# Reading a nanobody's interface with SigV

The nanobody in this study covers a helical surface of SigV, an RNA polymerase sigma factor from Bacillaceae, where aromatic and aliphatic side chains lie among charged and polar ones. Every structure and binding outcome here comes from computation, and none from measurement.

Target sequence: MDHISLVKKAINGNEKAFESLVKIESEKLYKTAFLYVGNKDDALDVLQETIYKAFISVDQVKQPQFFSTWLTKILIRTAYDVIRRRKKIVLDGKKHGSGSHASF

Starting nanobody: QVQLQESGGGLVQAGGSLRLSCAASGSSISGDVVGWYRQAPGKEREFVAAIRSDGRTDYADSVKGRFTISRDNAKNTVYLQMNSLKPEDTAVYYCAVFSLAGGFRIYWGQGTQVTVSS

Computed backbone of the complex, before any changes:
Amino acid sequence: MDHISLVKKAINGNEKAFESLVKIESEKLYKTAFLYVGNKDDALDVLQETIYKAFISVDQVKQPQFFSTWLTKILIRTAYDVIRRRKKIVLDGKKHGSGSHASF
Amino acid sequence: QVQLQESGGGLVQAGGSLRLSCAASGSSISGDVVGWYRQAPGKEREFVAAIRSDGRTDYADSVKGRFTISRDNAKNTVYLQMNSLKPEDTAVYYCAVFSLAGGFRIYWGQGTQVTVSS
């Protein structure tokens, strides 16, 4: 079954198709996450959360050919959330007084 | 492999409460995202709530403020506390585990019926 056919099935709620797409994309997604967060444990957290978020929202993909780009955008947004959570923990521990950057 | 068993469903009057359990066996689920989904007769399965390995939670808008998901990693179990139940909450409730072990796979329980009478 080709990639576009799998995406169409996943959009319509086919879980096996969604699992297959994630398996195809997972190595690239992990490497991308690692580039953002810089360590294995955080990259796995980003990957896991990305897959979960994608599963609950895959029906929002309007054109099947954009699936990989859409999935990567979720991953990048998730990576920034992880970075911000780690930065917030450090700042709260040091009691800086600096506010969080809104866009981070 | 992980095996999931939901329990705690039943018949309850509107405004009442139920606590669902999803007990896992075969493998630890402490590192996994675990979710609750529901399916009413004649409708597609819909997302209800999820809890991440670090304890952060997500809720569908329709259940925010009424439902609380939690996990007990020592018991390998995830809970859904359902308060202020409404007839529209009537459905079969399923737990799902998003496992990265051995690749990626979603494990589902067999479901537990929740019926809310008016």

Residues are numbered sequentially along each chain, without an antibody numbering scheme. Every change is made in the binder, and each design is compared with the working design, the best so far, which begins as the starting nanobody.

## Design 1

Problem: What happens when the binder's CDR3 changes from F to N at position 104?

Solution: Predicted binding is weaker. F104 rests against the target's F18, E19, V22 and I51, a largely hydrophobic patch. With N104, the binder cannot be placed reliably. A small polar amide probably fails to replace the ring's nonpolar surface.

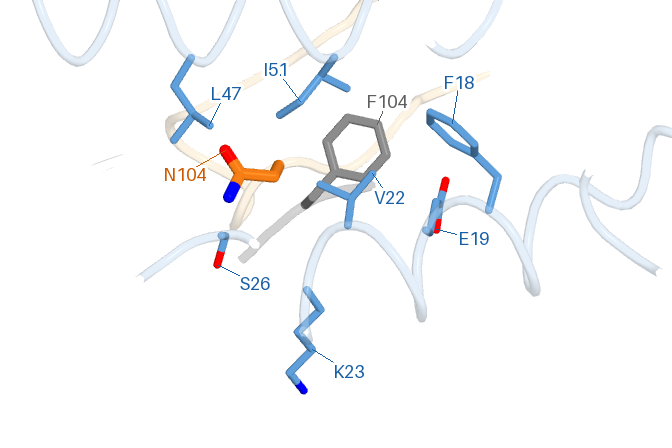
F to N at position 104 near the target's F18, E19, V22 and I51, with the old side chain gray, the new one orange and target residues blue. Dashes in these pictures mark polar contacts in a single prediction; the text goes by what most predictions agree on, which may be fewer bonds.

## Design 2

Problem: How does R to A at position 105, in CDR3, affect the design?

Solution: It is a poorer predicted binder. R105 only grazes the target's E19, yet with alanine the binding arrangement becomes uncertain. So faint a contact does not explain the loss.

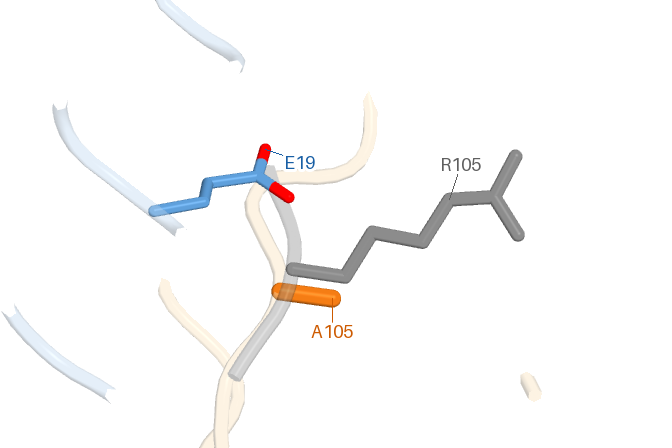
R to A at position 105, beside the target's E19.

## Design 3

Problem: What follows from R to P at position 52, in CDR2?

Solution: Predicted binding is about the same, so the change is not kept. The binder's R52 forms a salt bridge with the target's E49 but also sits near its positive K53. Proline still touches E49 and has neither charge interaction. Elsewhere, the binder's D54 gains a salt bridge to R85 while nearing the like-charged E49, and its F47 loses contact with the target's Y52. These gains and losses may cancel.

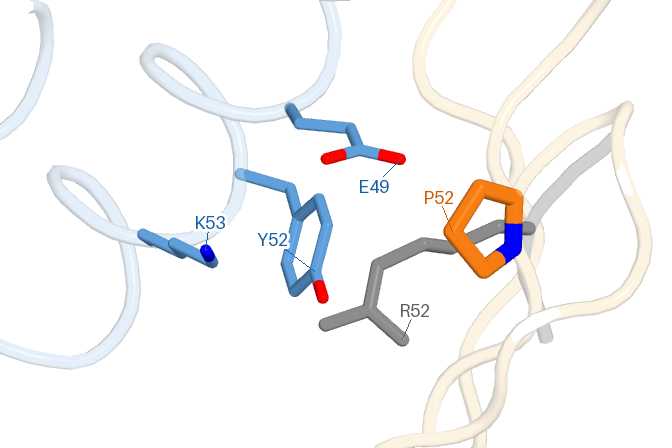
R to P at position 52, with the target's E49, Y52 and K53.

## Design 4

Problem: CDR2 takes A to K at position 50 and R to Y at position 52. How does the pair fare?

Solution: The modelled interaction gets much weaker. Beforehand, the binder's A50 lies against the target's Y52, and its R52 pairs with E49. Afterwards, no dependable pose emerges. A long, charged lysine may fit badly where alanine sat, but neither change can be blamed alone.

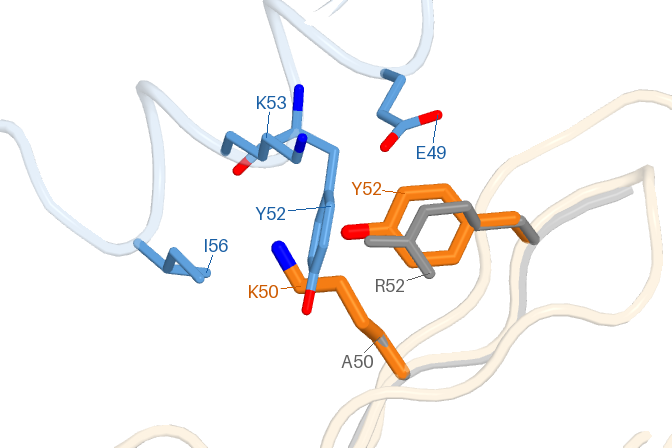
A to K at position 50 and R to Y at position 52, laid onto the earlier design's pose near the target's E49, Y52, K53 and I56.

## Design 5

Problem: What does V to M at position 33, in CDR1, do?

Solution: It leaves predicted binding essentially unchanged, and valine stays. V33 touches the target's Q48 and Y52, and the longer, flexible methionine reaches E49 as well. The binder's R52 also no longer sits close to the target's K53. Extra contact need not bring a predicted gain.

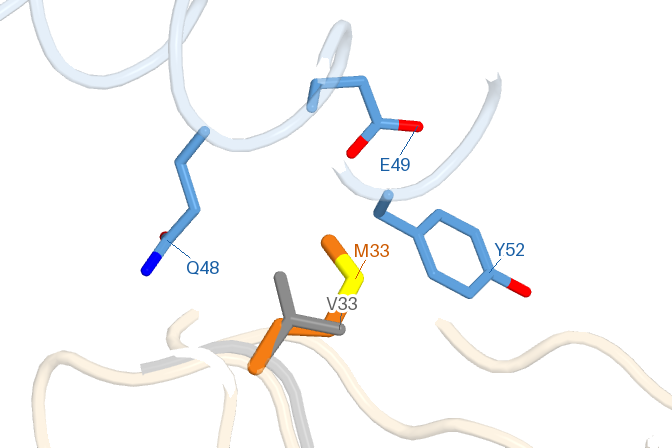
V to M at position 33, with the target's Q48, E49 and Y52.

## Design 6

Problem: What results from G to E at position 31, in CDR1, together with I to F at position 106, in CDR3?

Solution: This is a far poorer predicted binder. G31 makes a backbone hydrogen bond to the target's Q48, while I106 makes one to E19 and leans on F55. The new design has no trustworthy placement. Both changes add bulk where the chains approach closely, so either or both could cause crowding.

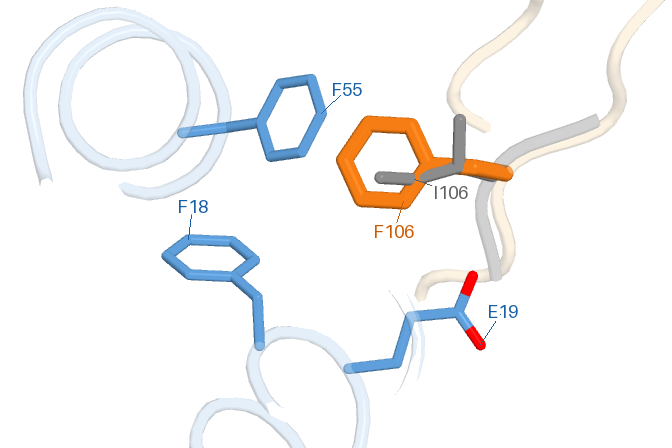
I to F at position 106, near the target's F18, E19 and F55.

## Design 7

Problem: How does the binder respond to A to V at position 50, in CDR2?

Solution: The modelled interaction holds about level, and alanine stays. Both side chains meet the target's Y52. With valine, the binder's F47 loses its contact with that ring, and its R52 is no longer near the target's K53. A slightly larger nonpolar group seems tolerated without adding anything.

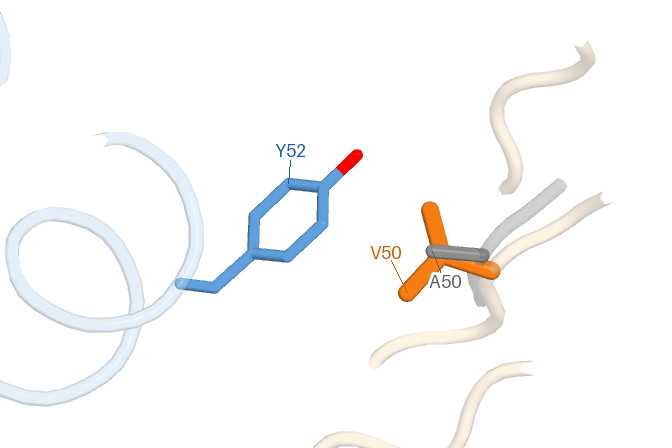
A to V at position 50, against the target's Y52.

## Design 8

Problem: What is the effect of V to H at position 33, in CDR1?

Solution: The modelled interaction gets weaker. Valine's packing against the target's Q48 and Y52 gives way to an uncertain pose. Since methionine is tolerated, size alone is an unlikely cause; histidine's rigid, polar ring may be harder to accommodate.

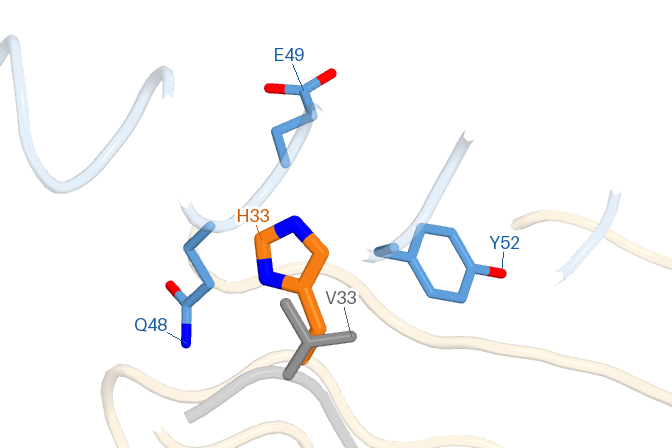
V to H at position 33, near the target's Q48, E49 and Y52.

## Design 9

Problem: How does F to Y at position 98, in CDR3, compare?

Solution: Predicted binding is stronger, and this becomes the working design. Tyrosine preserves phenylalanine's packing on the target's Y52 and F55 and adds a backbone hydrogen bond to Q48, while the binder's G31 loses its own bond to Q48. The benefit may come from anchoring CDR3 without giving up aromatic contact.

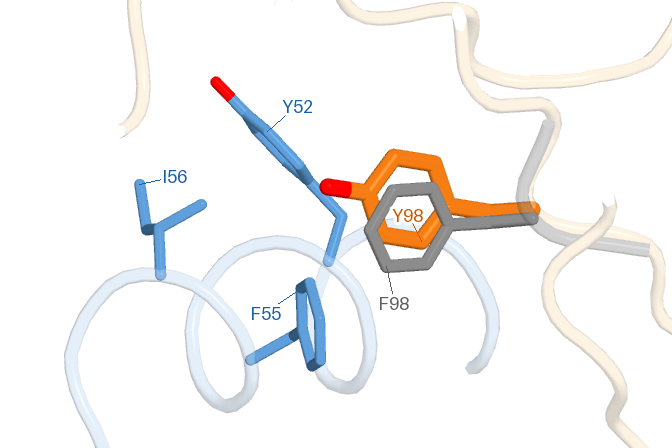
F to Y at position 98, with the target's Y52, F55 and I56.

## Design 10

Problem: With Y98 in place, what does R to Y at position 105, in CDR3, bring?

Solution: The result is a poorer predicted binder. In the working design, R105 lies near the target's like-charged K16. Tyrosine removes that pairing and rests on K23, and the binder's V33 gains a backbone hydrogen bond to Q48. These apparently helpful shifts leave the outcome unexplained, as with alanine.

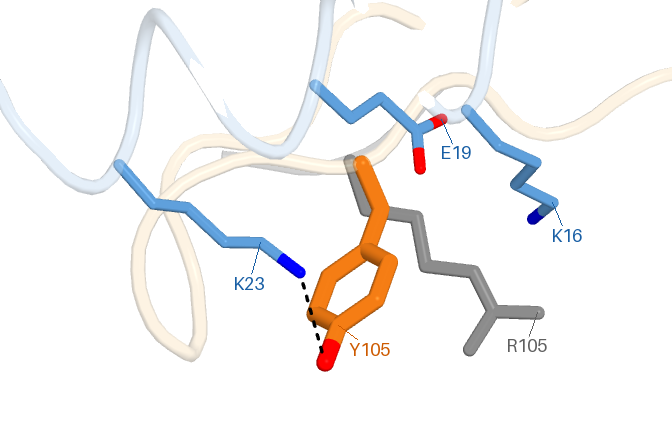
R to Y at position 105, with the target's K16, E19 and K23.

## Design 11

Problem: What comes of R to N at position 56, in CDR2?

Solution: Predicted binding hardly moves, so the change is set aside. R56 forms a salt bridge with the target's E49 but presses against the positive R85, which asparagine merely brushes. The binder's V33 gains a backbone hydrogen bond to Q48, its Y37 reaches I56, and its R52 approaches R85. Lost attraction and relieved repulsion may roughly balance.

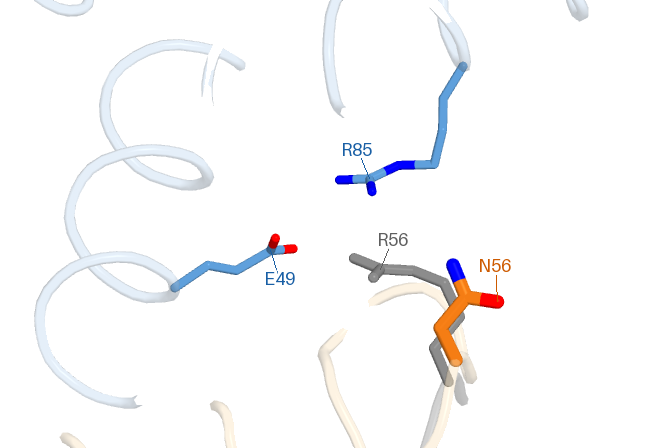
R to N at position 56, with the target's E49 and R85.

## Design 12

Problem: How does D to I at position 58, in CDR2, fare alongside F to L at position 104, in CDR3?

Solution: Predicted binding is much weaker. D58 touches and hydrogen-bonds to the target's Y52, and F104 covers the patch around V22 and I51. The altered binder has no reliable pose. Isoleucine cannot make a side-chain hydrogen bond and leucine lacks a flat ring, but their effects cannot be separated.

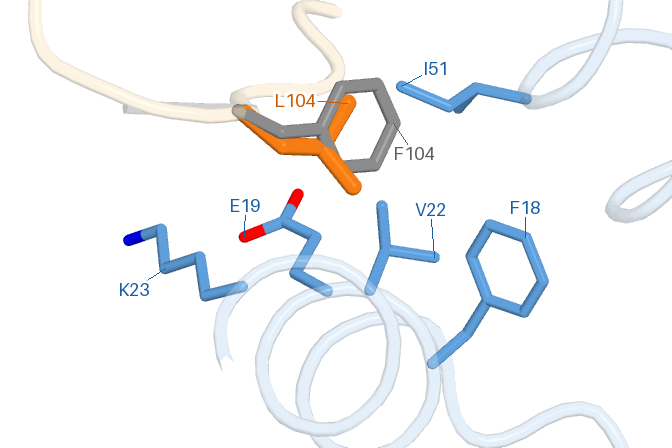
F to L at position 104, near the target's F18, E19, V22, K23 and I51.

## Design 13

Problem: What happens with I to Y at position 106, in CDR3?

Solution: The modelled interaction gets far weaker. I106 sits against the target's E15 and F55, with a backbone hydrogen bond to E19; with tyrosine, the binder's placement is unresolved. An aromatic ring may be too bulky here, which would also fit design 6.

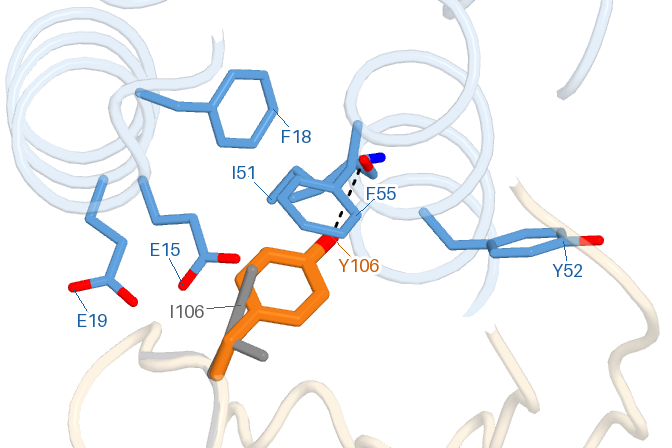
I to Y at position 106, near the target's E15, E19 and F55.

## Design 14

Problem: What does F to W at position 104, in CDR3, do to the design?

Solution: It makes a much poorer predicted binder. Phenylalanine fits against the target's F18, E19, V22 and I51, whereas tryptophan yields no convincing arrangement. Being aromatic is apparently not enough, and the larger ring system may not fit.

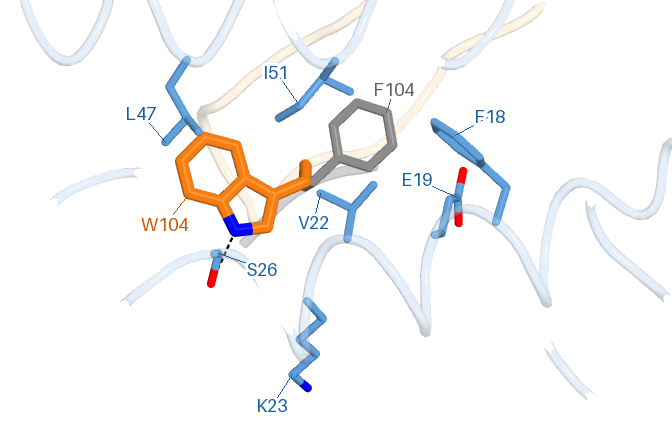
F to W at position 104, near the target's F18, E19, V22 and I51.

## Design 15

Problem: What is the outcome of S to T at position 53, in CDR2?

Solution: The modelled interaction gets stronger, and T53 joins Y98 in the working design. Serine has no lasting target contact, while threonine touches the target's D45 and hydrogen-bonds to E49. The binder's V33 also gains a backbone hydrogen bond to Q48, and its Y37 meets I56. The added methyl group may supply packing and orient the hydroxyl toward the acidic surface.

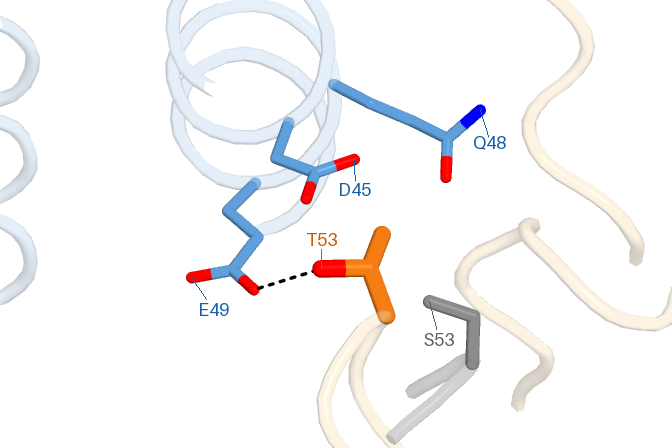
S to T at position 53, with the target's D45, Q48 and E49.

## Design 16

Problem: CDR2 takes R to K at position 52 and R to S at position 56. How does this design compare?

Solution: It is a better predicted binder, and both changes enter the working design. The binder's R52 has a salt bridge to the target's E49; K52 loses it and packs on the target's E49 and Y52, with K53 and R85 nearby. R56 bridges to E49 and D81 but lies against R85, which serine only skims. Less positive charge against R85 may help, although design 11 gains nothing from removing R56 alone. The credit belongs to the pair.

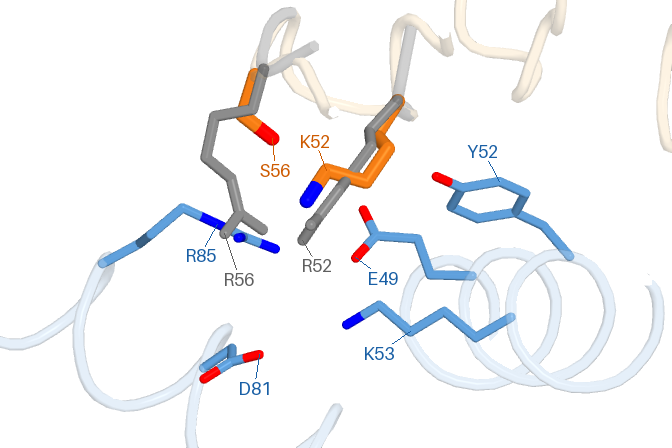
R to K at position 52 and R to S at position 56, with the target's E49, Y52, K53, D81 and R85.

## Design 17

Problem: What follows from F to Q at position 104, in CDR3?

Solution: Predicted binding is far weaker. F104 now rests on the target's V22, K23 and I51, and glutamine leaves the pose in doubt. Taken with asparagine and tryptophan, this suggests that the patch needs both nonpolar surface and a particular shape.

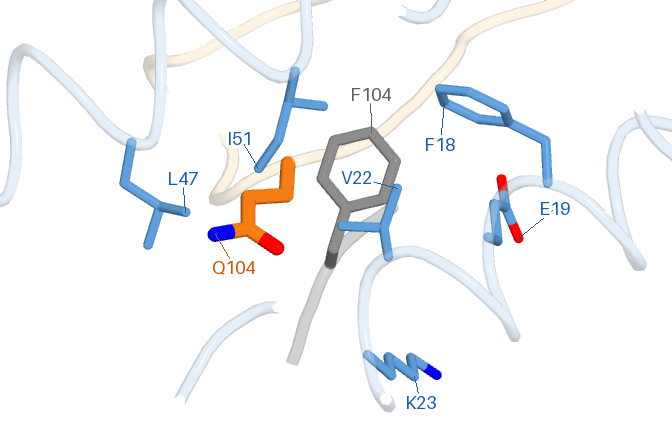
F to Q at position 104, near the target's V22, K23 and I51.

## Design 18

Problem: How does Y to L at position 98, in CDR3, play out?

Solution: The design is a far poorer predicted binder. Leucine retains the backbone hydrogen bond to the target's Q48 and contact with its Y52, but packs on Q48 and I51 instead of F55. The binder's D32 and V33 lose hydrogen bonds to Q48, and V33 leaves E49. Its K52 gains a salt bridge to E49 and its T53 a hydrogen bond to D45, apparently too little to compensate. A ring spanning the target's Y52 and F55 seems important.

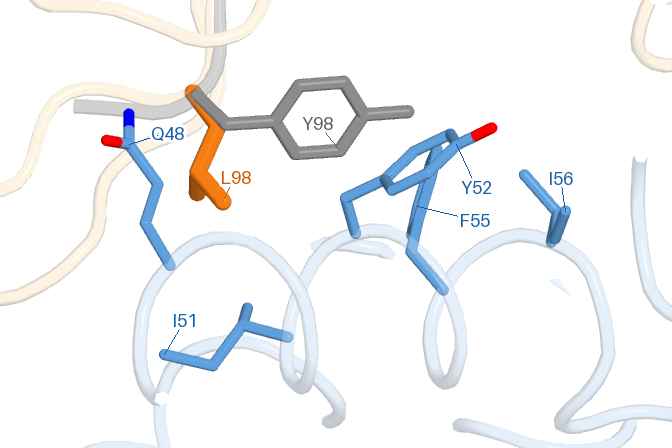
Y to L at position 98, with the target's Q48, I51, Y52 and F55.

## The resulting nanobody

Design 16 is the best overall and a far better predicted binder than the start. It carries K52, T53, S56 and Y98, and its interface is modelled with confidence.

Final sequence: QVQLQESGGGLVQAGGSLRLSCAASGSSISGDVVGWYRQAPGKEREFVAAIKTDGSTDYADSVKGRFTISRDNAKNTVYLQMNSLKPEDTAVYYCAVYSLAGGFRIYWGQGTQVTVSS

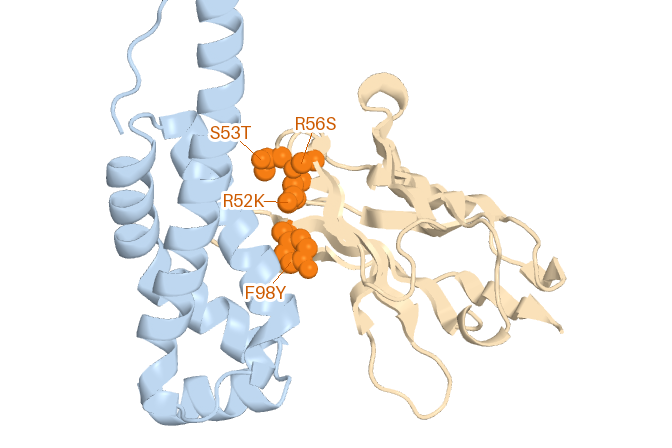
The whole final complex, with the target pale blue, the binder pale orange and side chains that differ from the start as orange spheres.

## What SigV wants from a binder

The predictions favor a closely fitted nonpolar core. The binder's position 98 needs an aromatic ring, preferably tyrosine, across the target's Y52 and F55. Position 104 favors phenylalanine against V22, K23 and I51, and position 106 favors isoleucine against E15 and F55. The binder's Y37, F47, L100 and W108 complete this surface, though none is varied here.

Along the polar edge, the predictions favor threonine at binder position 53, beside the target's D45 and E49, and the combination of K52 and S56 near E49 and R85. The binder's D32, V33 and Y98 hydrogen-bond to Q48, and its D58 to the target's Y52. Binder position 33 accepts valine or methionine, and position 50 alanine or valine. R105 is worth keeping, for reasons its contacts do not reveal.

The predictions argue against polar or oversized residues at binder position 104, tyrosine at 106, leucine at 98 and histidine at 33. They also give little reason to chase salt bridges where the target's acidic and basic residues lie side by side.